Engineer: The target is the bacterial protein Tetratricopeptide TPR_3: MADTKTQTTTGATGATTDDKFKIPPAVMQKYPDLVALIKETESMTDAERTYWFQILPIMTDEQVNKLRGILAKEKEQLSKLDKEYEAELKRINDKHLLEWKEFETKKAREERKNAEAKAEVEDKKAEEDVLAQLNNV

The starting minibinder is: MRKEKKKREEEKKKNITDEEIEKRLIQLVETIIERLEKKFIKVAGNNDDDSPPFYKKWIEIVEELEKWFRKFFKKD

A model of the two together, with the target as the first chain:
Amino acid sequence: MADTKTQTTTGATGATTDDKFKIPPAVMQKYPDLVALIKETESMTDAERTYWFQILPIMTDEQVNKLRGILAKEKEQLSKLDKEYEAELKRINDKHLLEWKEFETKKAREERKNAEAKAEVEDKKAEEDVLAQLNNV
Amino acid sequence: MRKEKKKREEEKKKNITDEEIEKRLIQLVETIIERLEKKFIKVAGNNDDDSPPFYKKWIEIVEELEKWFRKFFKKD
């Protein structure tokens, strides 16, 4: 379902909120970082986010700290996993690039060897021709 | 309604709410662990034989999270 803001919400008309989650203003003021964590997590449905936003004002400090700790730890561990995955993709890509460069180097070395061998045969043949000419007396 | 009866009903309702909040915190932890495990399975499906150290690091990160949650909820 589309979650476009369909109207101008105005505090001037009273209590109706335009926000999708109906976040109490006191929650926004007291727990701005927790509000962000609840919005960010992929481990909650939108209904669950609404639940947490509505219950926060009556949660004990211990319960709030538990929720904050859980979501902060989730974010930390997901960041570690994402970094390890990105590093592994880079390692694999660098390995393939290195293998391609080694293939090109080997090919170039073989071409140089072939050209050197061909030139050596031609030089030897020219030297023999010169020696044969010197022997015509 | 007498003040004392209303106070007891409010205290009982508060206890039920606290139990619901704790239950939902546990359910959130279980959901987080499940999502991380699913993410690992999706990544492991790449089948790169040269990646055993990477898979080990992933397992350690997930196990660290599980261990952290158990310690976090089992305060002495």
């Amino acid at each position: 379902m589309a979650d476009t803001k369909t109207q101008t919400t105005t505090g001037a008309t009273g209590a109706t909120t335009d926000d999708k989650f109906k976040i109490p203003p006191a929650v926004m003021q007291k727990y701005p970082d927790l509000v962000a964590l609840i919005k960010e997590t992929e481990s909650m449905t939108d209904a669950e986010r609404t639940y947490w936003f509505q219950i926060l004002p009556i949660m004990t400090d211990e319960q709030v700290n538990k929720l904050r700790g859980i979501l902060a730890k989730e974010k930390e561990q997901l960041s570690k996993l994402d970094k390890e995955y990105e590093a592994e993709l880079k390692r694999i890509n660098d390995k393939h690039l290195l293998e391609w460069k080694e293939f090109e180097t080997k090919k170039a070395r073989e071409e140089r060897k072939n050209a050197e061998a061909k030139a050596e045969v031609e030089d030897k043949k020219a030297e023999e021709d010169v020696l044969a000419q010197l022997n015509n007396v | 309604m007498r003040k004392e009866k209303k106070k007891r009903e409010e205290e009982k309702k508060k206890n039920i709410t606290d139990e619901e909040i704790e239950k939902r915190l546990i359910q959130l932890v279980e959901t987080i662990i499940e999502r991380l495990e699913k993410k690992f399975i999706k990544v492991a499906g790449n089948n790169d034989d040269d990646s055993p150290p990477f898979y080990k690091k992933w397992i350690e990160i997930v196990e660290e999270l599980e261990k952290w949650f158990r310690k976090f909820f089992k305060k002495d």

Analyst: All structures and outcomes here, whether gains, losses or no change, are computed estimates rather than measurements.

Engineer: What does L25K+R35M+L36E do in the binder's first helix?

Analyst: Predicted affinity decreases sharply, and no reliable pose emerges. L25 originally nestles against target W52, K66, L67 and I70, and L36 against target L78 and L81, so charges probably suit these largely hydrophobic patches poorly. Methionine also cannot keep R35's salt bridge to target E42.

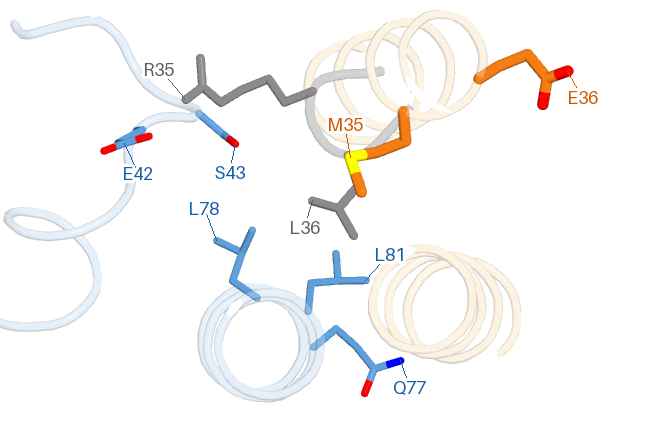
L36E and R35M overlaid on the earlier pose near target E42, S43, L78 and L81, with old side chains gray, new ones orange and target residues blue. Only one of the repeated predictions is pictured each time, with dashes for its possible hydrogen bonds; the text goes by what most predictions agree on, which may be fewer bonds.

Engineer: What about L28F+I32R+F54N?

Analyst: It is predicted to be deleterious. F28 adds contacts with target W52 and L67, and R32 forms a salt bridge with target E74. But in the second helix, N54 gives up the phenylalanine's packing against target E84, Y85 and E88, which may outweigh those gains.

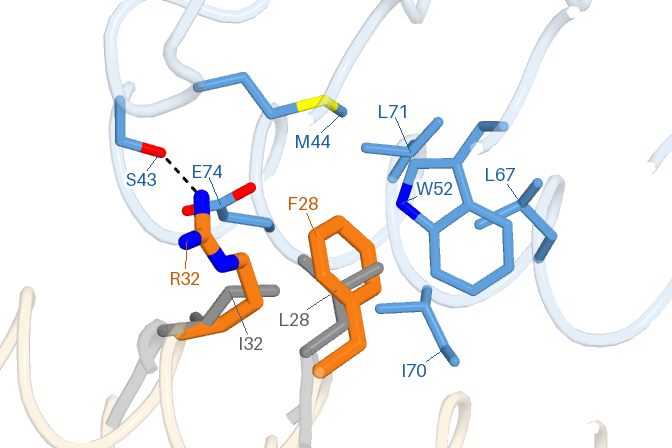
L28F and I32R with target S43, M44, W52, L67 and E74.

Engineer: And D18E+I32K, both in the first helix?

Analyst: Predicted affinity decreases. E18 reaches target T60 and Q63, while K32 bonds to target T41, S43 and E74. However, binder L25 loses target I70 and binder L28 loses target L71. As with arginine, a charge at 32 may buy polar contacts at the expense of nearby packing.

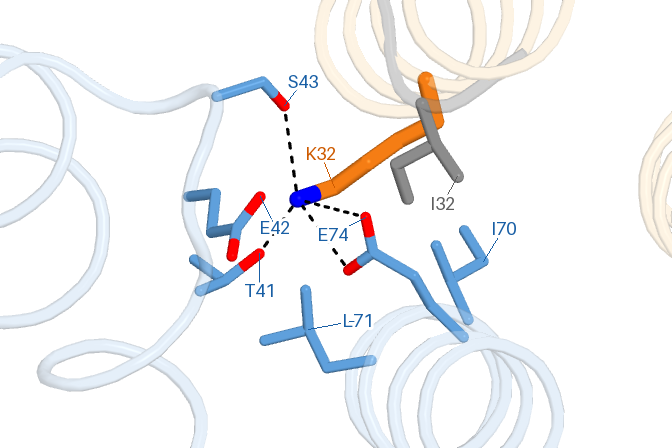
I32K with target T41, S43 and E74.

Engineer: How does I21E+W58K+E64R fare?

Analyst: It is predicted to be strongly deleterious, and the pose shifts. E21 loses the isoleucine's contact with target M59, and K58 abandons target L81. R64 pairs with target E84 instead of K73 and K80. Charging two hydrophobic positions while reversing another charge plausibly unsettles both helices.

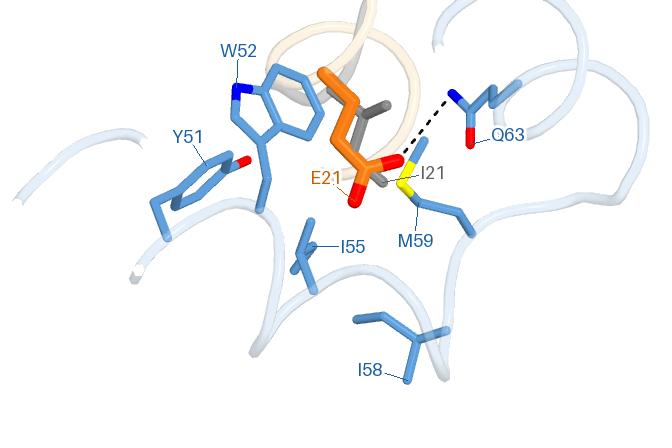
I21E with target I55, M59 and Q63.

Engineer: What happens with R24G+I61V?

Analyst: Predicted affinity decreases. Glycine removes the side chain lying against target Y51 and W52. The shorter V61 retains target Q77 and L81, but loses K80 and a backbone hydrogen bond to Q77. The two effects cannot be separated here.

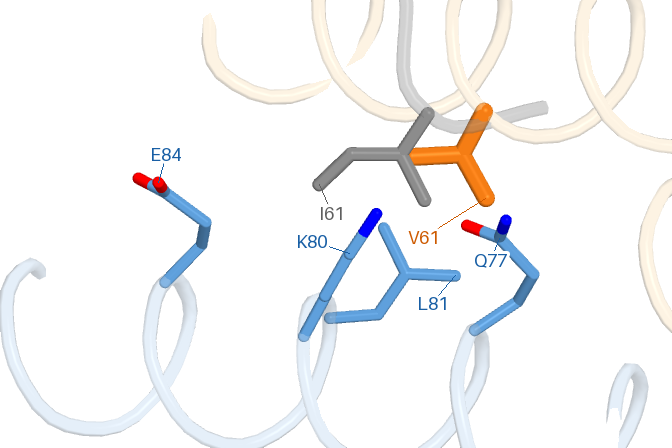
I61V with target Q77, K80, L81 and E84.

Engineer: Suppose the pair is R35I+I61V.

Analyst: That is predicted to be deleterious. I35 still touches target E42 and S43 but loses arginine's polar bonds to E42, which pairs with binder K39 instead. V61 sheds the same contacts as before, suggesting that isoleucine fills this site better.

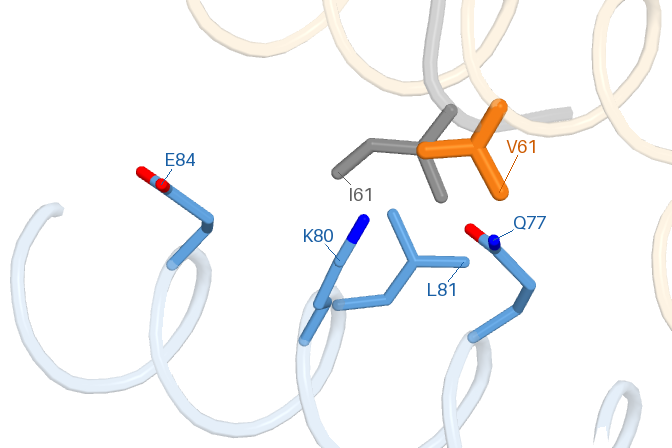
I61V beside target Q77, K80 and L81.

Engineer: What about W58Y+F69V in the second helix?

Analyst: Predicted affinity decreases. Y58 keeps the tryptophan's contact with target L81, whereas V69 no longer reaches target I70. Both side chains shrink, so reduced hydrophobic coverage is a plausible cause.

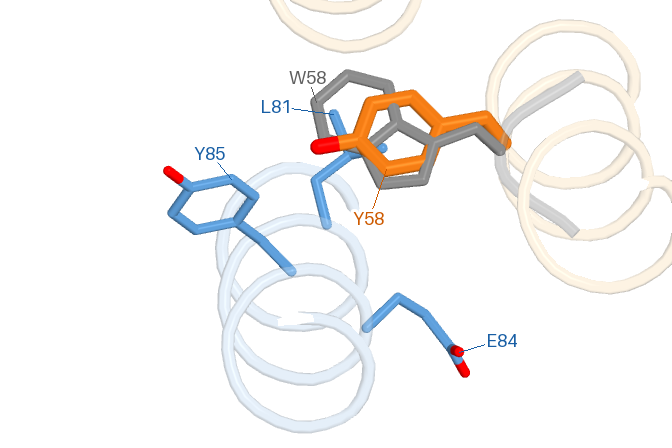
W58Y with target L81, E84 and Y85.

Engineer: And R35I+D50K?

Analyst: Predicted affinity increases, making this the best design so far. In the loop between the binder's helices, D50 gives up bonds to target R91 and K95, and K50 lies against target Y85 and E88. Binder D49 takes over the backbone hydrogen bond to R91. I35 touches only target S43, while binder K39 switches from target D82 to E42. Lysine's long, positive side chain may suit the aromatic and acidic surface, though D50K is not tested alone.

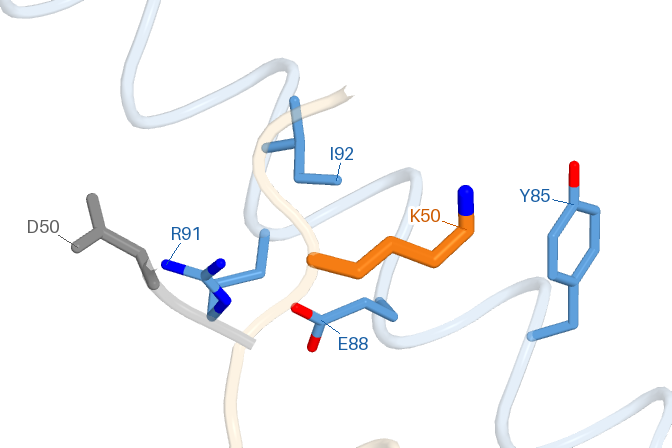
D50K with target Y85, E88, R91 and I92, the old binder overlaid on the new pose.

Engineer: Carrying both forward, what does F54L+L65A+F69H do?

Analyst: Predicted affinity decreases steeply. L54 keeps target E88 but loses E84 and Y85. A65 falls away from target K73 and Q77, and H69 from target I70, probably weakening packing along the second helix. In the loop, binder D49 loses its bonds to target R91 and H96, and binder K50 leaves target Y85.

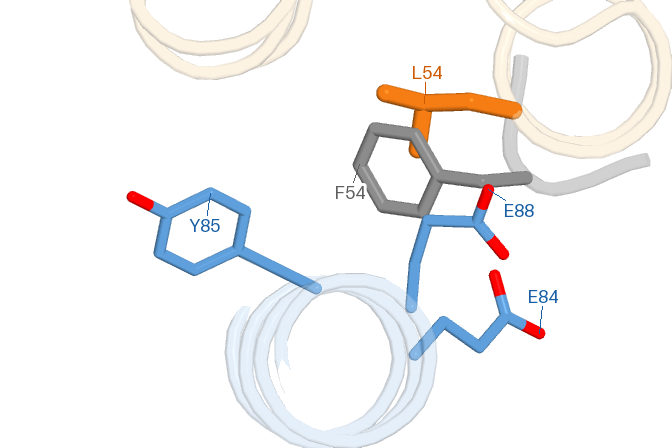
F54L with target E84, Y85 and E88.

Engineer: How about L25N+L65P+F69H?

Analyst: It is predicted to be severely deleterious, with no trustworthy pose. Polar side chains replace L25 and F69, which both cover target I70. Proline removes the leucine lying against target K73 and Q77 and probably disrupts the second helix.

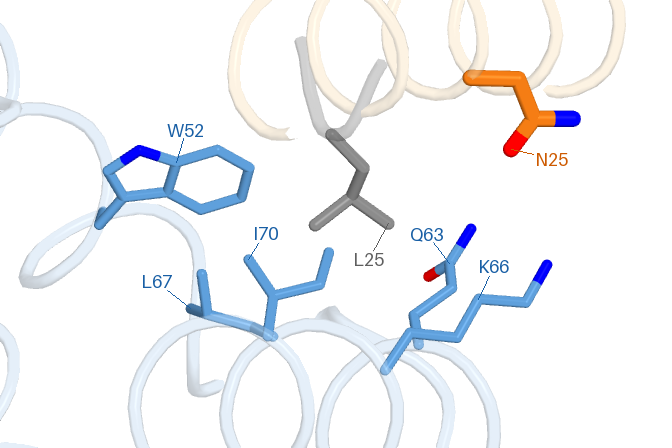
L25N overlaid on the earlier pose near target W52, K66, L67 and I70.

Engineer: What comes of D18G+S51K+F72Y?

Analyst: Predicted affinity decreases. G18 loses a hydrogen bond to target Q63, and Y72 keeps target K66 but not I70. In the loop, K51 forfeits serine's hydrogen bonds to target E88, and the D49 and K50 losses recur. A small hydroxyl may fit there better than a long, charged side chain.

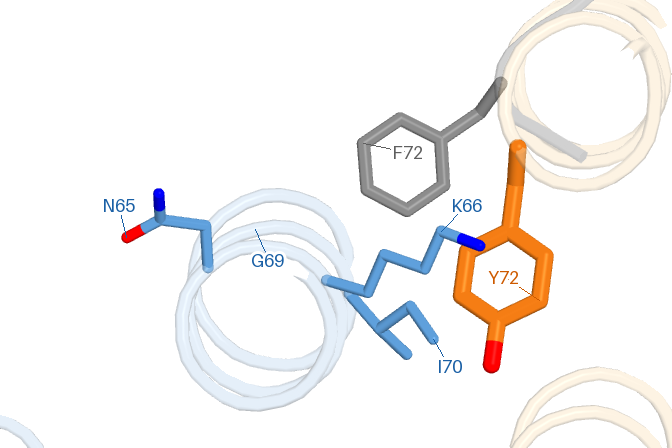
F72Y with target K66, G69 and I70.

Engineer: And L28I+K39R+F54I?

Analyst: The combination is predicted to be deleterious. R39 keeps target E42 and adds a salt bridge to D82. Yet I28 trades target I70 and L71 for W52, and I54 retains only target E88. Isoleucine branches near the backbone and may fit both sites less well.

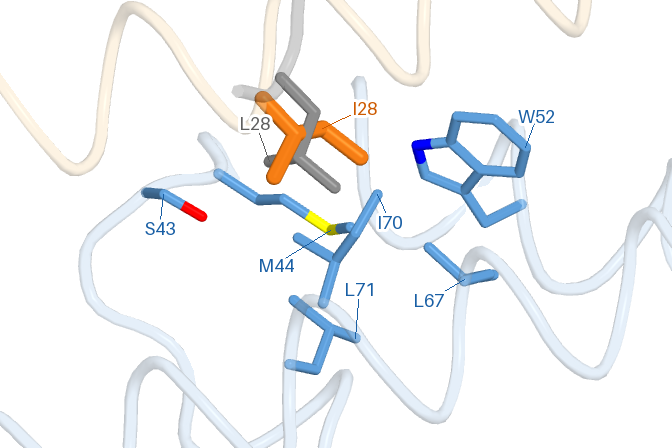
L28I with target M44, W52, I70 and L71.

Engineer: What does S51E+F54Y give?

Analyst: A large decrease in predicted affinity. Neither new residue holds a steady contact, so the hydrogen bonds from 51 to target E88 vanish along with the packing at 54. E51 may be repelled by E88, and tyrosine's hydroxyl may be hard to accommodate.

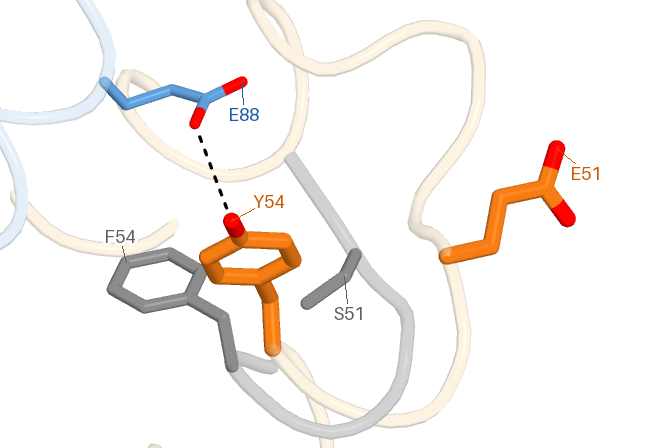
F54Y and S51E with target E88, the old binder overlaid on the new pose.

Engineer: What about R24K+L28Y+F69E?

Analyst: It is predicted to be highly deleterious. K24 preserves the contacts with target Y51 and W52, and Y28 keeps leucine's partners while hydrogen bonding to target T41 and E74. E69, however, loses target I70. A charge beside that hydrophobic residue could be costly, as could the bulkier ring at 28.

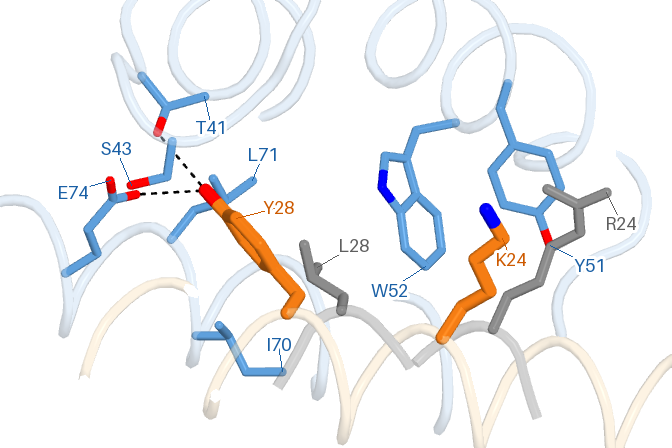
L28Y and R24K with target T41, Y51, W52, I70 and E74.

Engineer: How does K14V+D18E+F54M compare?

Analyst: Predicted affinity decreases, and the local contacts hardly explain it. V14 loses only a glancing contact with target T60, E18 still bonds to target Q63, and M54 keeps phenylalanine's partners. Binder D49 and K50 slip again, but they do so in many unrelated designs, so no single replacement is implicated.

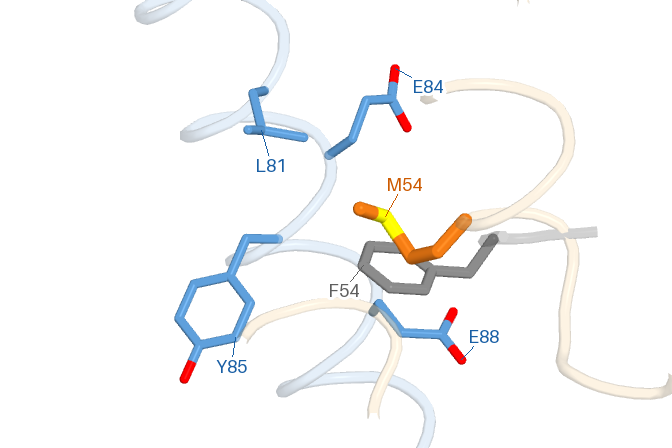
F54M with target E84, Y85 and E88.

Engineer: And R24G+K57L+I61V?

Analyst: Predicted affinity decreases substantially. L57 gains packing on target K80 and L81 but sacrifices the salt bridge to target E84. G24 merely grazes target W52, and V61 again loses target K80 and the bond to Q77. The neighboring losses at 57 and 61 may compound each other.

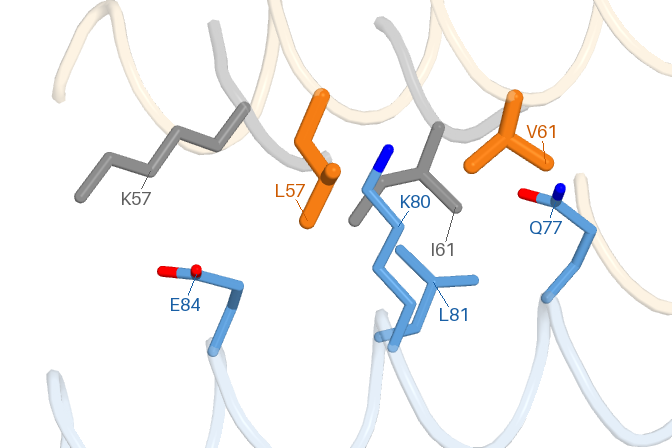
I61V and K57L with target Q77, K80, L81 and E84.

Engineer: What happens with R24G+P53V+F72I?

Analyst: This is predicted to be beneficial and becomes the best design so far. The contacts do not explain why: G24 largely leaves target Y51 and W52, I72 only brushes target K66 and I70, and position 53 has no steady contact before or after. Replacing proline might change how the second helix begins, but that is conjecture. Evidently R24G is tolerated in this combination.

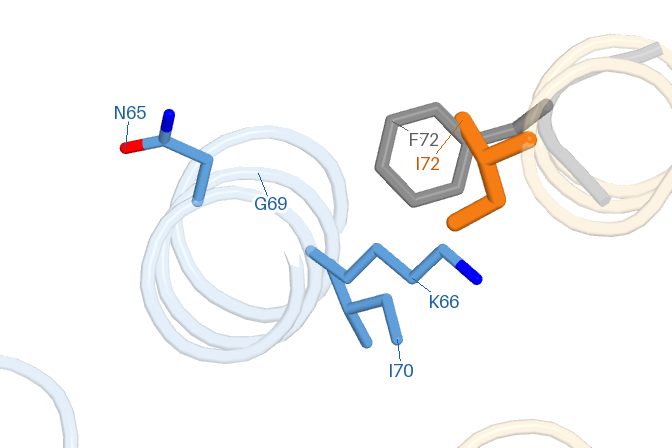
F72I with target K66, G69 and I70.

Engineer: With those retained, what does E60R+W68D do?

Analyst: Predicted affinity decreases sharply. Position 60 has no steady target contact either way. D68 forms a salt bridge with target K73 but loses tryptophan's coverage of G69 and I70, probably a poor exchange. Binder K50 and S51 also detach from target E88.

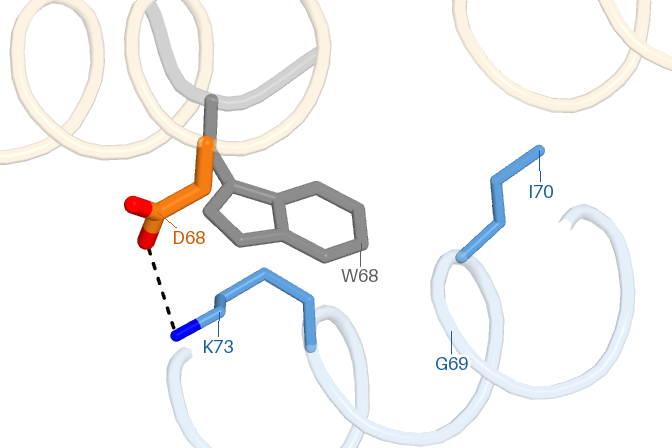
W68D with target G69, I70 and K73.

Engineer: And V43L+F54W+L65M?

Analyst: It is predicted to be strongly deleterious. L43 still touches target Y85, and M65 still meets target K73 and Q77. W54 loses target E84 and Y85, while binder K50 and S51 lose target E88. Enlarging both 43 and 54 may crowd their shared site around Y85.

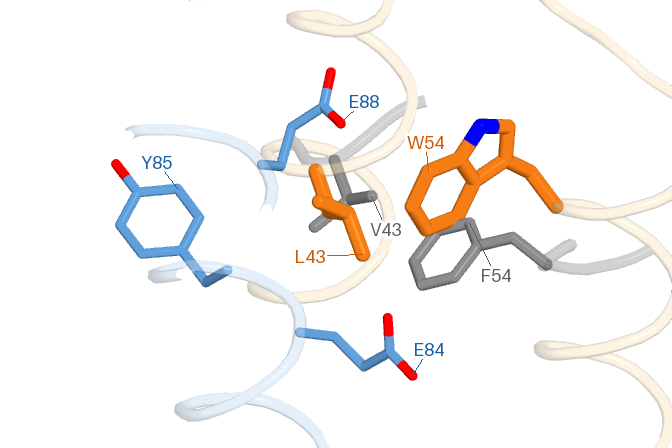
F54W and V43L with target E84, Y85 and E88, the old binder overlaid on the new pose.

Engineer: Which design is best overall?

Analyst: The one carrying R24G+R35I+D50K+P53V+F72I, which has a confidently modeled interface and higher predicted affinity than the start: MRKEKKKREEEKKKNITDEEIEKGLIQLVETIIEILEKKFIKVAGNNDDKSPVFYKKWIEIVEELEKWFRKIFKKD

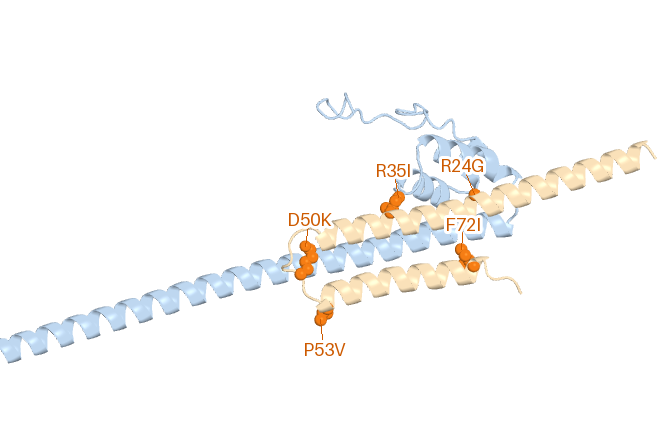
The whole final complex, with the target pale blue, the binder pale orange and side chains that differ from the start as orange spheres.

Engineer: What does this target want from a binder?

Analyst: The predictions favor broad hydrophobic coverage, though replacements come in groups, so individual preferences are inferred. On the first helix, binder I21, L25 and L28 cover the patch formed by target M44, W52, I55, M59, L67, I70 and L71, with binder I32 and L36 continuing toward target E74 and L78. On the second, binder W68 and F69 cover target I70, L65 meets target K73 and Q77, and W58 and I61 meet target L81. Phenylalanine is favored at 54, against target Y85, since every design replacing it falls behind.

Polar contacts complete the interface: lysine at 39 for target E42, lysine at 57 for target E84, and glutamate at 64 for target K73 and K80. In the binder's loop, D49 bonds to target R91 and H96, while K50 and S51 engage target E88. Positions 24, 35 and 72 tolerate some loss of contact.

The predictions disfavor charging or shortening the main hydrophobic side chains, placing proline mid-helix, and trading their packing for an extra salt bridge or hydrogen bond.